Side-chain swaps in a minibinder against a Salinicoccus DUF309 protein

The target is a DUF309 domain-containing protein from Salinicoccus, possibly one domain of a longer chain. Its site is mostly helical, with aromatic and aliphatic side chains among many charged ones.

Target sequence: MKTADLLEFYNELIIKQDYFECHEIMEEAWKSKAERTKEDPEVFLILMAVGEYHYRRGNIAGAVKSYRKALSIFDRRPFALEKGGLEPSIISIMESRLADMHDVRFSPLEFPLTQNILMELNSTYLPGMPYESFLKWRRTRHVTDEFTVNKHRMRDRRQVESDREAALKKRKHQD

Starting minibinder, 78 residues: MMSKEERIARELLEVAKELQEDDDNEEIEDRFLDIISEFNKVKYGKPYDKEDYEYEFFIDDYIDFLKESIEVYEEERQ

The predicted pose of the binder on its target:
Amino acid sequence: MKTADLLEFYNELIIKQDYFECHEIMEEAWKSKAERTKEDPEVFLILMAVGEYHYRRGNIAGAVKSYRKALSIFDRRPFALEKGGLEPSIISIMESRLADMHDVRFSPLEFPLTQNILMELNSTYLPGMPYESFLKWRRTRHVTDEFTVNKHRMRDRRQVESDREAALKKRKHQD
Amino acid sequence: MMSKEERIARELLEVAKELQEDDDNEEIEDRFLDIISEFNKVKYGKPYDKEDYEYEFFIDDYIDFLKESIEVYEEERQ
Repeated sequence: MKTADLLEFYNELIIKQDYFECHEIMEEAWKSKAERTKEDPEVFLILMAVGEYHYRRGNIAGAVKSYRKALSIFDRRPFALEKGGLEPSIISIMESRLADMHDVRFSPLEFPLTQNILMELNSTYLPGMPYESFLKWRRTRHVTDEFTVNKHRMRDRRQVESDREAALKKRKHQD
Repeated sequence: MMSKEERIARELLEVAKELQEDDDNEEIEDRFLDIISEFNKVKYGKPYDKEDYEYEFFIDDYIDFLKESIEVYEEERQ
């Protein structure tokens, strides 16, 4: 996993909280590998972010499925979590969150990132903010912007509305 | 009088539901990829990129998209 791809992924996950974009970034990183499988570390990270996407949107079935698949990948093919920027506690945190998803409303997860990743995120994307201020700021960050939260659906809705408008235009032209 | 695009979309919806329920099934996945490619050719003029795995992560959203698209086809026929 390239450091630049990992930083871009965590910028989207932690700073922007754009979970759909997390998937685009890490899928591109995954597809660039000479040899890849659907059980690679990149797929774990994708499913972790996609789980948050679905959970935030109230698609609990999709969130549960994504989290179960991520945890299953790690169980079958453990990898060095620290090389993915994560402390080992992420696994038990995800297990606990999965158990609560039906009963607990979404709030952004405080991902247990390594100190190195947190320091690089701060220096790269928020260089004017002291590190301790960055740590405090990230704990309270909660993006609720409709476009970011529903990014995939907003794209699909635009396509459907465009198709409806085109259909109306054809009807008028044929009259 | 159902258009070719609508007929393919309806077939795609049914296989997408099958894939949603049995996502480890290579036969269902291969059928899905063939049908989505045909759908994209008819609707957008180009095939689906079979190396694009977005459908694996967002199949629920794609199913909703197809249902909404079918509503538009039905409105067009009214």

All structures and binding effects described here, however plausible, are computed and have not been measured. Each candidate is made from and compared with the reference, the best design so far. Target residues are labelled as such, and all others belong to the binder.

The candidate with Glu51 to Asp and Val72 to Phe is predicted to bind about as well as the starting design, which remains the reference. In the loop before helix 3, Asp51 keeps the salt bridge to target Arg36. On helix 3, Phe72 adds target Ala167 to its packing against target Asp163 and Arg164, with no evident benefit.

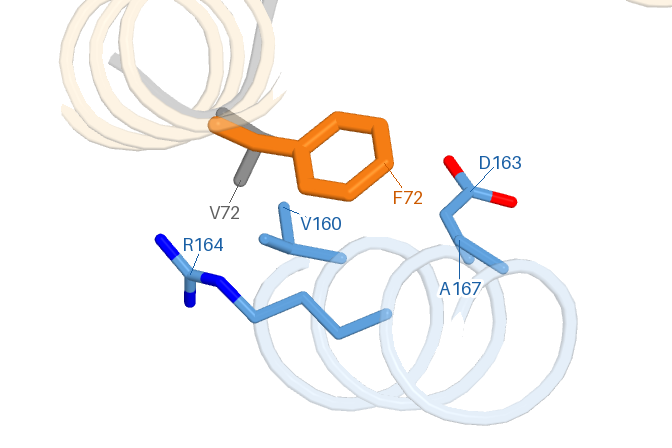
Val72 to Phe beside target Asp163, Arg164 and Ala167, with the old side chain gray, the new one orange and target residues blue. Only one of the repeated predictions is pictured each time, with dashes for its possible hydrogen bonds; a bond that most other predictions lack is treated as absent in the text.

Next to the reference, the candidate with Glu68 to Ile and Glu76 to Ser is expected to bind far worse. On helix 3, Glu68 pairs with target Arg153 and Glu76 rests on target Ala167. The candidate cannot be placed reliably on the target, so loss of the salt bridge is only a possible explanation.

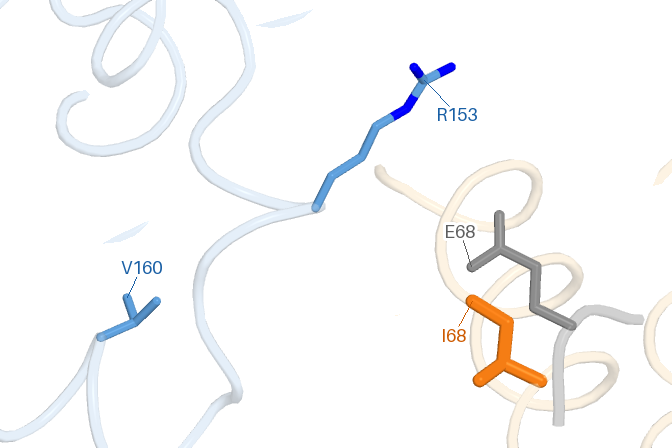
Glu68 to Ile beside target Arg153 and Val160.

The binder with Glu51 to Trp and Glu54 to Lys is predicted to underperform the reference badly. Trp51 trades the salt bridge to target Arg36 for packing. Glu54, early in helix 3, bonds to target His152 and Arg155, whereas Lys54 only grazes the site. Either loss could contribute.

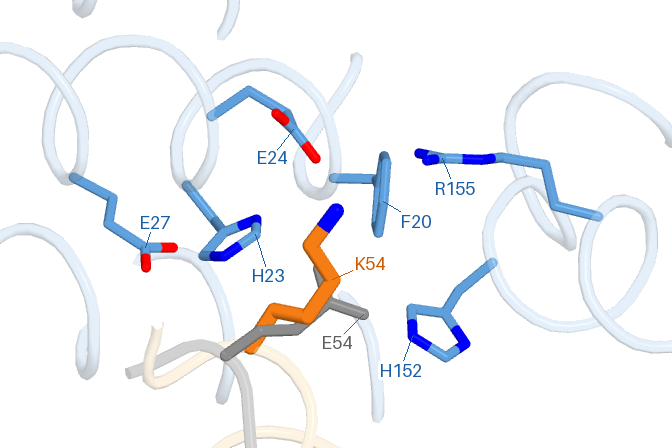
Glu54 to Lys among target His23, Glu24, His152 and Arg155.

With Asp52 to Ser and Tyr53 to Leu, the binder is expected to bind more avidly than the reference, and both swaps are carried forward. Loop residue Asp52 sits close to the similarly charged target Glu27, while Ser52 hydrogen-bonds to it, plausibly relieving repulsion. At the start of helix 3, Leu53 keeps contact with target Trp30 and shifts its other packing from target Glu27 to target Lys38. The two contributions cannot be separated.

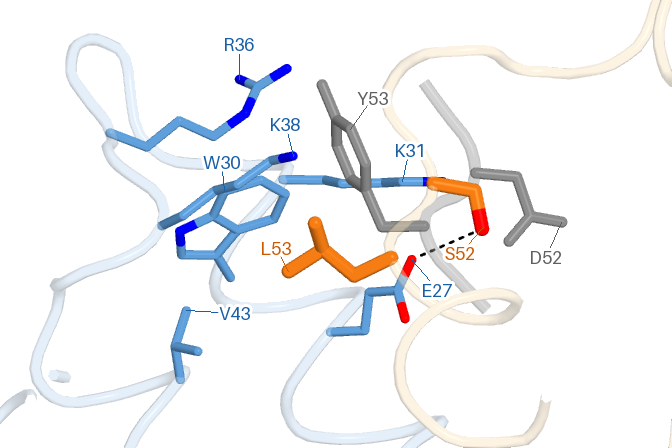
Tyr53 to Leu and Asp52 to Ser near target Glu27, Trp30 and Lys38.

Against this reference, the candidate with Phe39 to Trp, Glu56 to Trp, Asp64 to Glu and Glu76 to Ala is computed to bind better and replaces it. On helix 3, Trp56 gives up a salt bridge to target Lys38 to lie against target Lys38 and Lys69, whose long carbon chains can suit an indole ring. Positions 39 and 64 make no lasting target contact before or after, and Ala76 retains only a light touch. Trp56 is a plausible contributor, but its effect is not isolated.

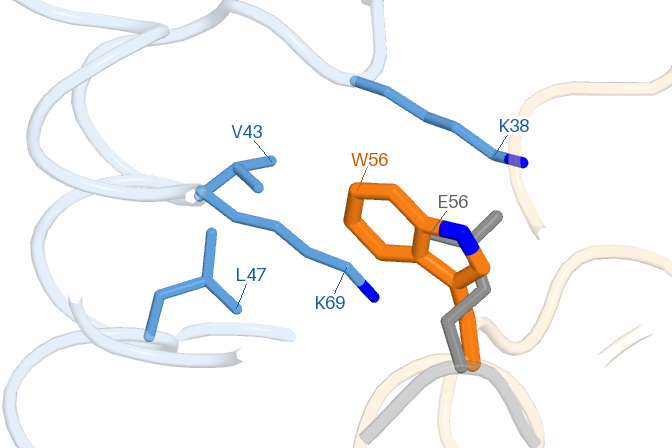
Glu56 to Trp among target Lys38, Val43, Leu47 and Lys69.

The binder with Lys43 to His and Ser52 to Arg is predicted to underperform the reference. His43, on helix 2, loses the salt bridge to target Asp163. Arg52 exchanges the hydrogen bond to target Glu27 for packing and a salt bridge to target Glu24, which apparently fails to offset the losses.

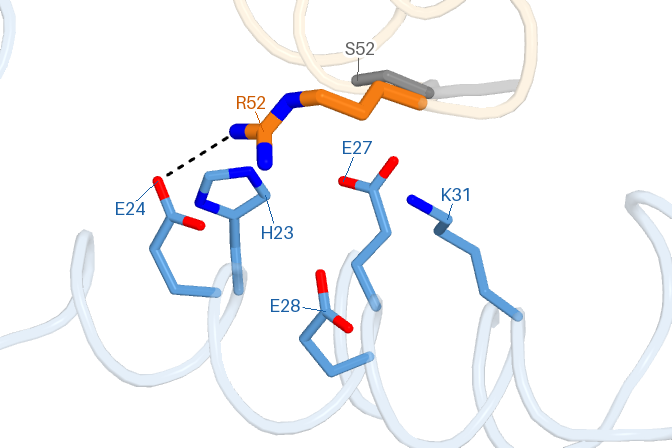
Ser52 to Arg near target Glu24 and Glu27.

The candidate with Asp49 to Trp and Phe58 to Val is expected to bind far less avidly than the reference. From helix 3, Phe58 nestles among target Phe20, His23, Val50, Tyr53 and His152, of which valine reaches only the last. This probably leaves a largely aromatic pocket underfilled, although loop residue Trp49 also forfeits a salt bridge to target Lys31.

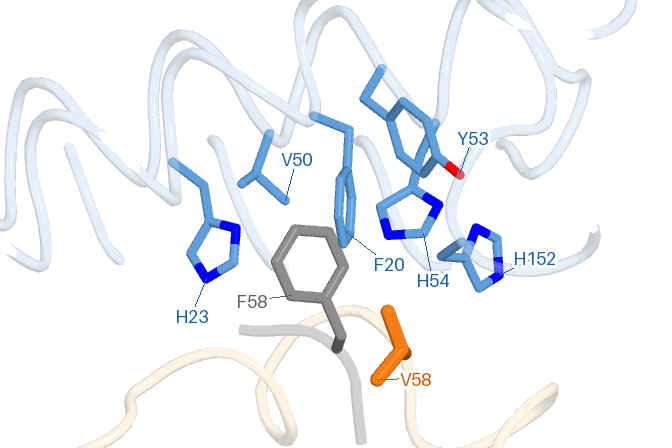
Phe58 to Val among target Phe20, His23, Val50, Tyr53 and His152.

Compared with the reference, the candidate with Glu54 to Lys and Asp61 to Leu has weaker predicted binding. Lys54 places a positive charge beside target Arg155, the glutamate's former partner. Farther along helix 3, Leu61 touches target His54 and His152 but cannot keep the salt bridge to target Arg57. Both swaps remove an acid facing an arginine, which may explain the decline.

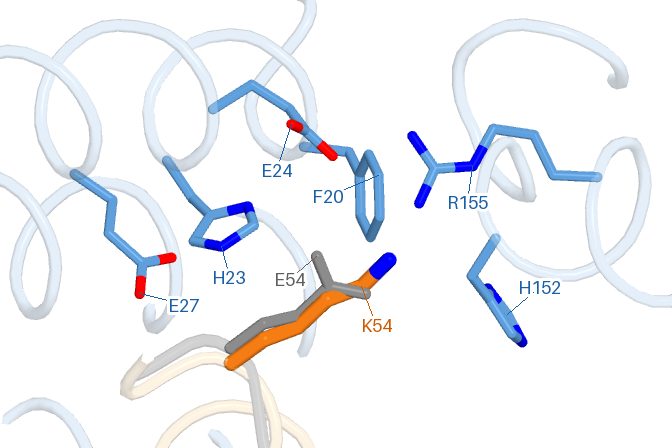
Glu54 to Lys beside target His23 and Arg155.

The binder with Gln20 to Leu, Ser52 to Pro, Phe58 to Met and Glu75 to Gly is computed to fall far short of the reference. Leu20, on helix 1, preserves the backbone hydrogen bond to target Lys65. Met58 reaches only target Tyr53 and His152, suggesting that a flexible chain replaces the ring poorly. Pro52 also loses target Glu27 and Gly75 loses the salt bridge to target Arg164, so the cost may be shared.

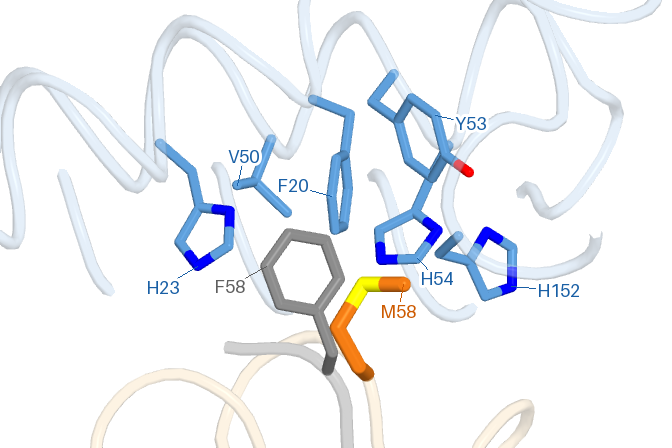
Phe58 to Met among target Phe20, Tyr53 and His152.

With Gln20 to Asn and Leu53 to Val, the binder is predicted to bind less avidly than the reference. Asn20 adds a hydrogen bond to target Lys65, and Val53 still meets target Trp30 and Lys38. However, Ser52 and the backbone of residue 53 both lose their hydrogen bonds to target Glu27, perhaps because a beta-branched residue shifts the start of the helix in this candidate.

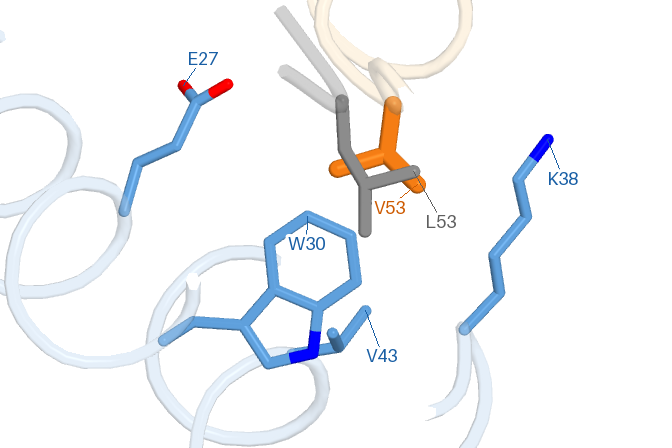
Leu53 to Val near target Glu27, Trp30 and Lys38.

Next to the reference, the candidate with Phe57 to Leu and Asp61 to Glu is expected to bind better, and it becomes the new reference. On helix 3, Leu57 retains the ring's contacts with target His23, Ile46, Leu47 and Val50, while Trp56 takes over target Val43. Glu61 keeps the salt bridge to target Arg57 and hydrogen-bonds to target Tyr53 as well as target His152. Its longer reach, the fit of leucine to an aliphatic patch, or both may account for the gain.

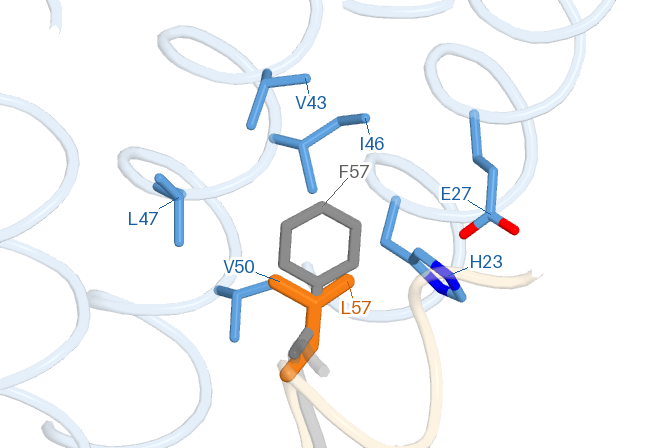
Phe57 to Leu among target His23, Ile46, Leu47 and Val50.

The binder with Asp23 to Gly and Leu57 to Gln is predicted to underperform this reference. Gly23, in the loop after helix 1, loses the salt bridge to target Lys69. Gln57 hydrogen-bonds to target His23 but leaves target Ile46, and its polar amide probably suits target Leu47 and Val50 poorly.

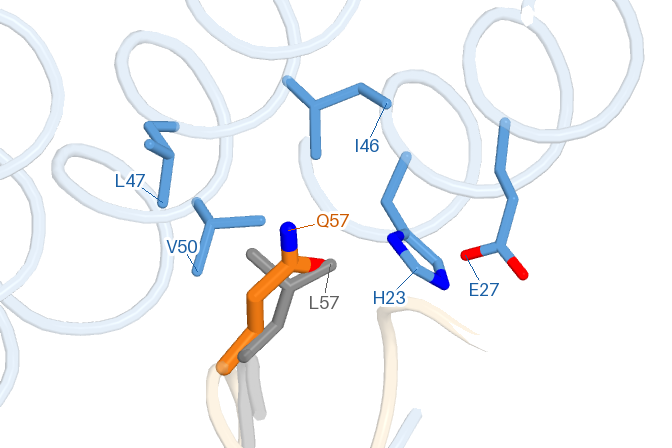
Leu57 to Gln near target His23, Ile46, Leu47 and Val50.

The candidate with Leu53 to Ile and Phe65 to Gly is expected to bind less avidly than the reference. Ile53 keeps all of leucine's contacts, so beta branching alone need not disturb that position. Gly65 abandons the ring's packing against target Asp156, Gln159 and Val160 and may also loosen helix 3, making it the likelier cause.

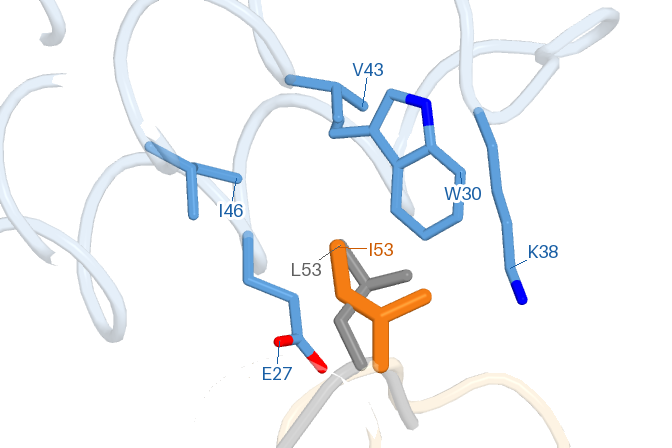
Leu53 to Ile near target Glu27, Trp30 and Lys38.

Relative to the reference, the candidate with Asp49 to Gln, Glu54 to His, Phe58 to Ile and Ala76 to Tyr is computed to bind far worse. Gln49 and His54 lose the salt bridges to target Lys31 and Arg155, respectively, and Ile58 touches only target His152 in the pocket. New packing by Tyr76 around target Ala167 and Arg171 evidently does not compensate.

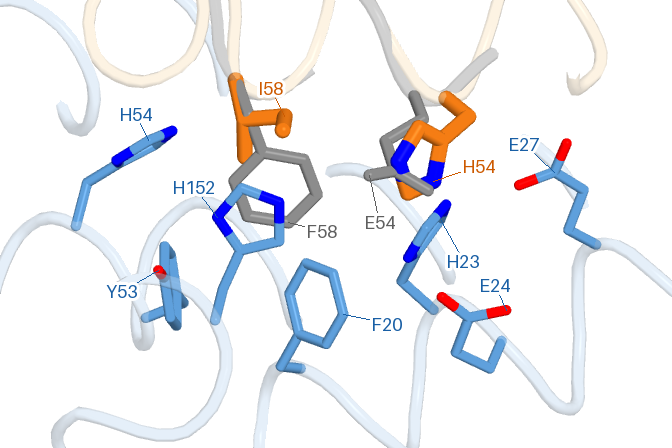
Glu54 to His and Phe58 to Ile among target Phe20, His23 and His152.

The binder with Glu54 to Tyr, Phe58 to Thr, Glu61 to Tyr and Gln78 to Glu is predicted to trail the reference by a wide margin. Both tyrosines find packing partners but surrender the salt bridges to target Arg155 and Arg57. Thr58 retains only target His152, and terminal Glu78 loses a backbone hydrogen bond to target Arg171. Nearby rings seem unable to replace the charge pairs and the filled pocket.

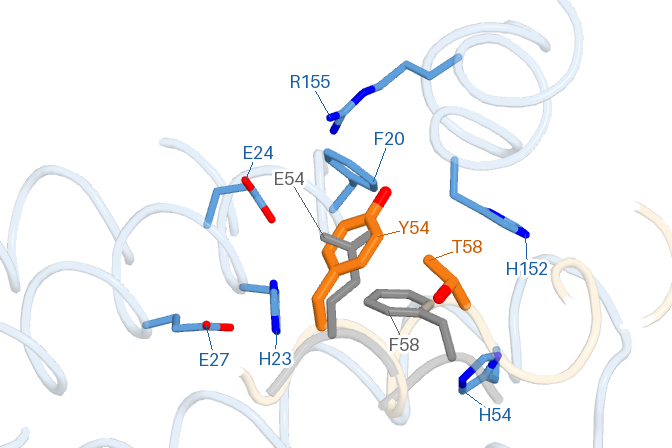
Glu54 to Tyr and Phe58 to Thr among target Phe20, His23, His152 and Arg155.

With Tyr44 to Arg and Phe58 to Asn, the binder is expected to bind far less avidly than the reference. On helix 2, Arg44 hydrogen-bonds to target Gln159, against which the tyrosine packs. Asn58 replaces all of the ring's packing with a hydrogen bond to target His54, again pointing to the vacated pocket as the probable cost.

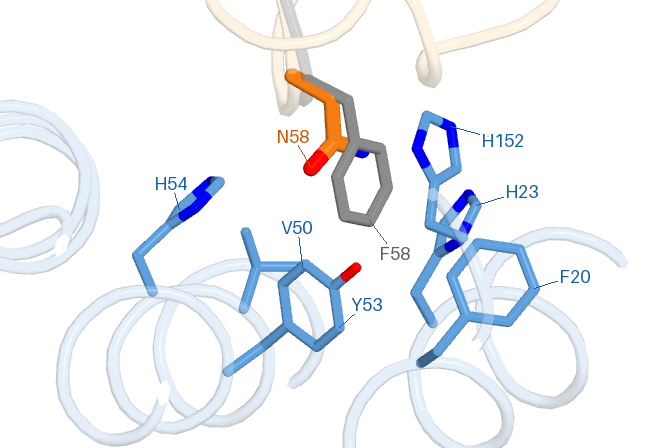
Phe58 to Asn among target Phe20, Tyr53, His54 and His152.

The best design overall carries Phe39 to Trp, Asp52 to Ser, Tyr53 to Leu, Glu56 to Trp, Phe57 to Leu, Asp61 to Glu, Asp64 to Glu and Glu76 to Ala. It is predicted to bind far better than the starting design, and its interface is modelled with confidence.

Final sequence: MMSKEERIARELLEVAKELQEDDDNEEIEDRFLDIISEWNKVKYGKPYDKESLEYWLFIDEYIEFLKESIEVYEEARQ

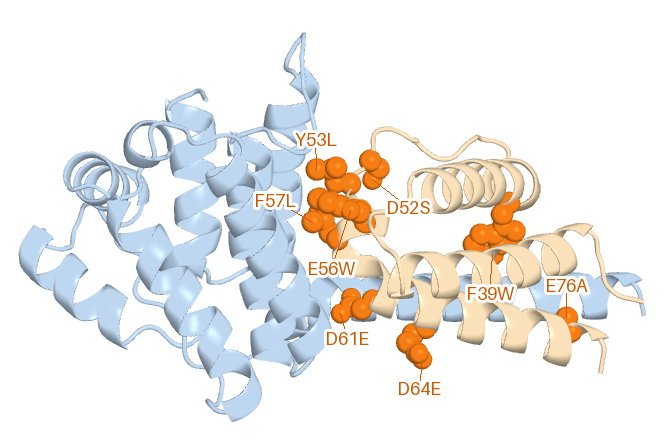
The final complex, with the target pale blue, the binder pale orange and side chains that differ from the start as orange spheres.

The predictions favor an interface carried by helix 3, although every swap is tested alongside others and single-position preferences remain inferences. The clearest is Phe58 in the target's aromatic pocket, since every candidate with Val, Met, Ile, Thr or Asn there fares far worse. Around it, the favored design places Leu57 on the aliphatic patch, Leu53 against target Trp30, Trp56 against target Lys38 and Lys69, and Phe65 against target Val160.

The predictions also favor complementary charges around this core. Glu54, Glu61 and Glu68 face target Arg155, Arg57 and Arg153, respectively, while Lys43 faces target Asp163 and a small neutral residue at position 52 sits near target Glu27. They weigh against removing the rings at positions 58 and 65, making position 57 polar, and reversing the acid at position 54 or trading the paired acids of this core for hydrophobic bulk.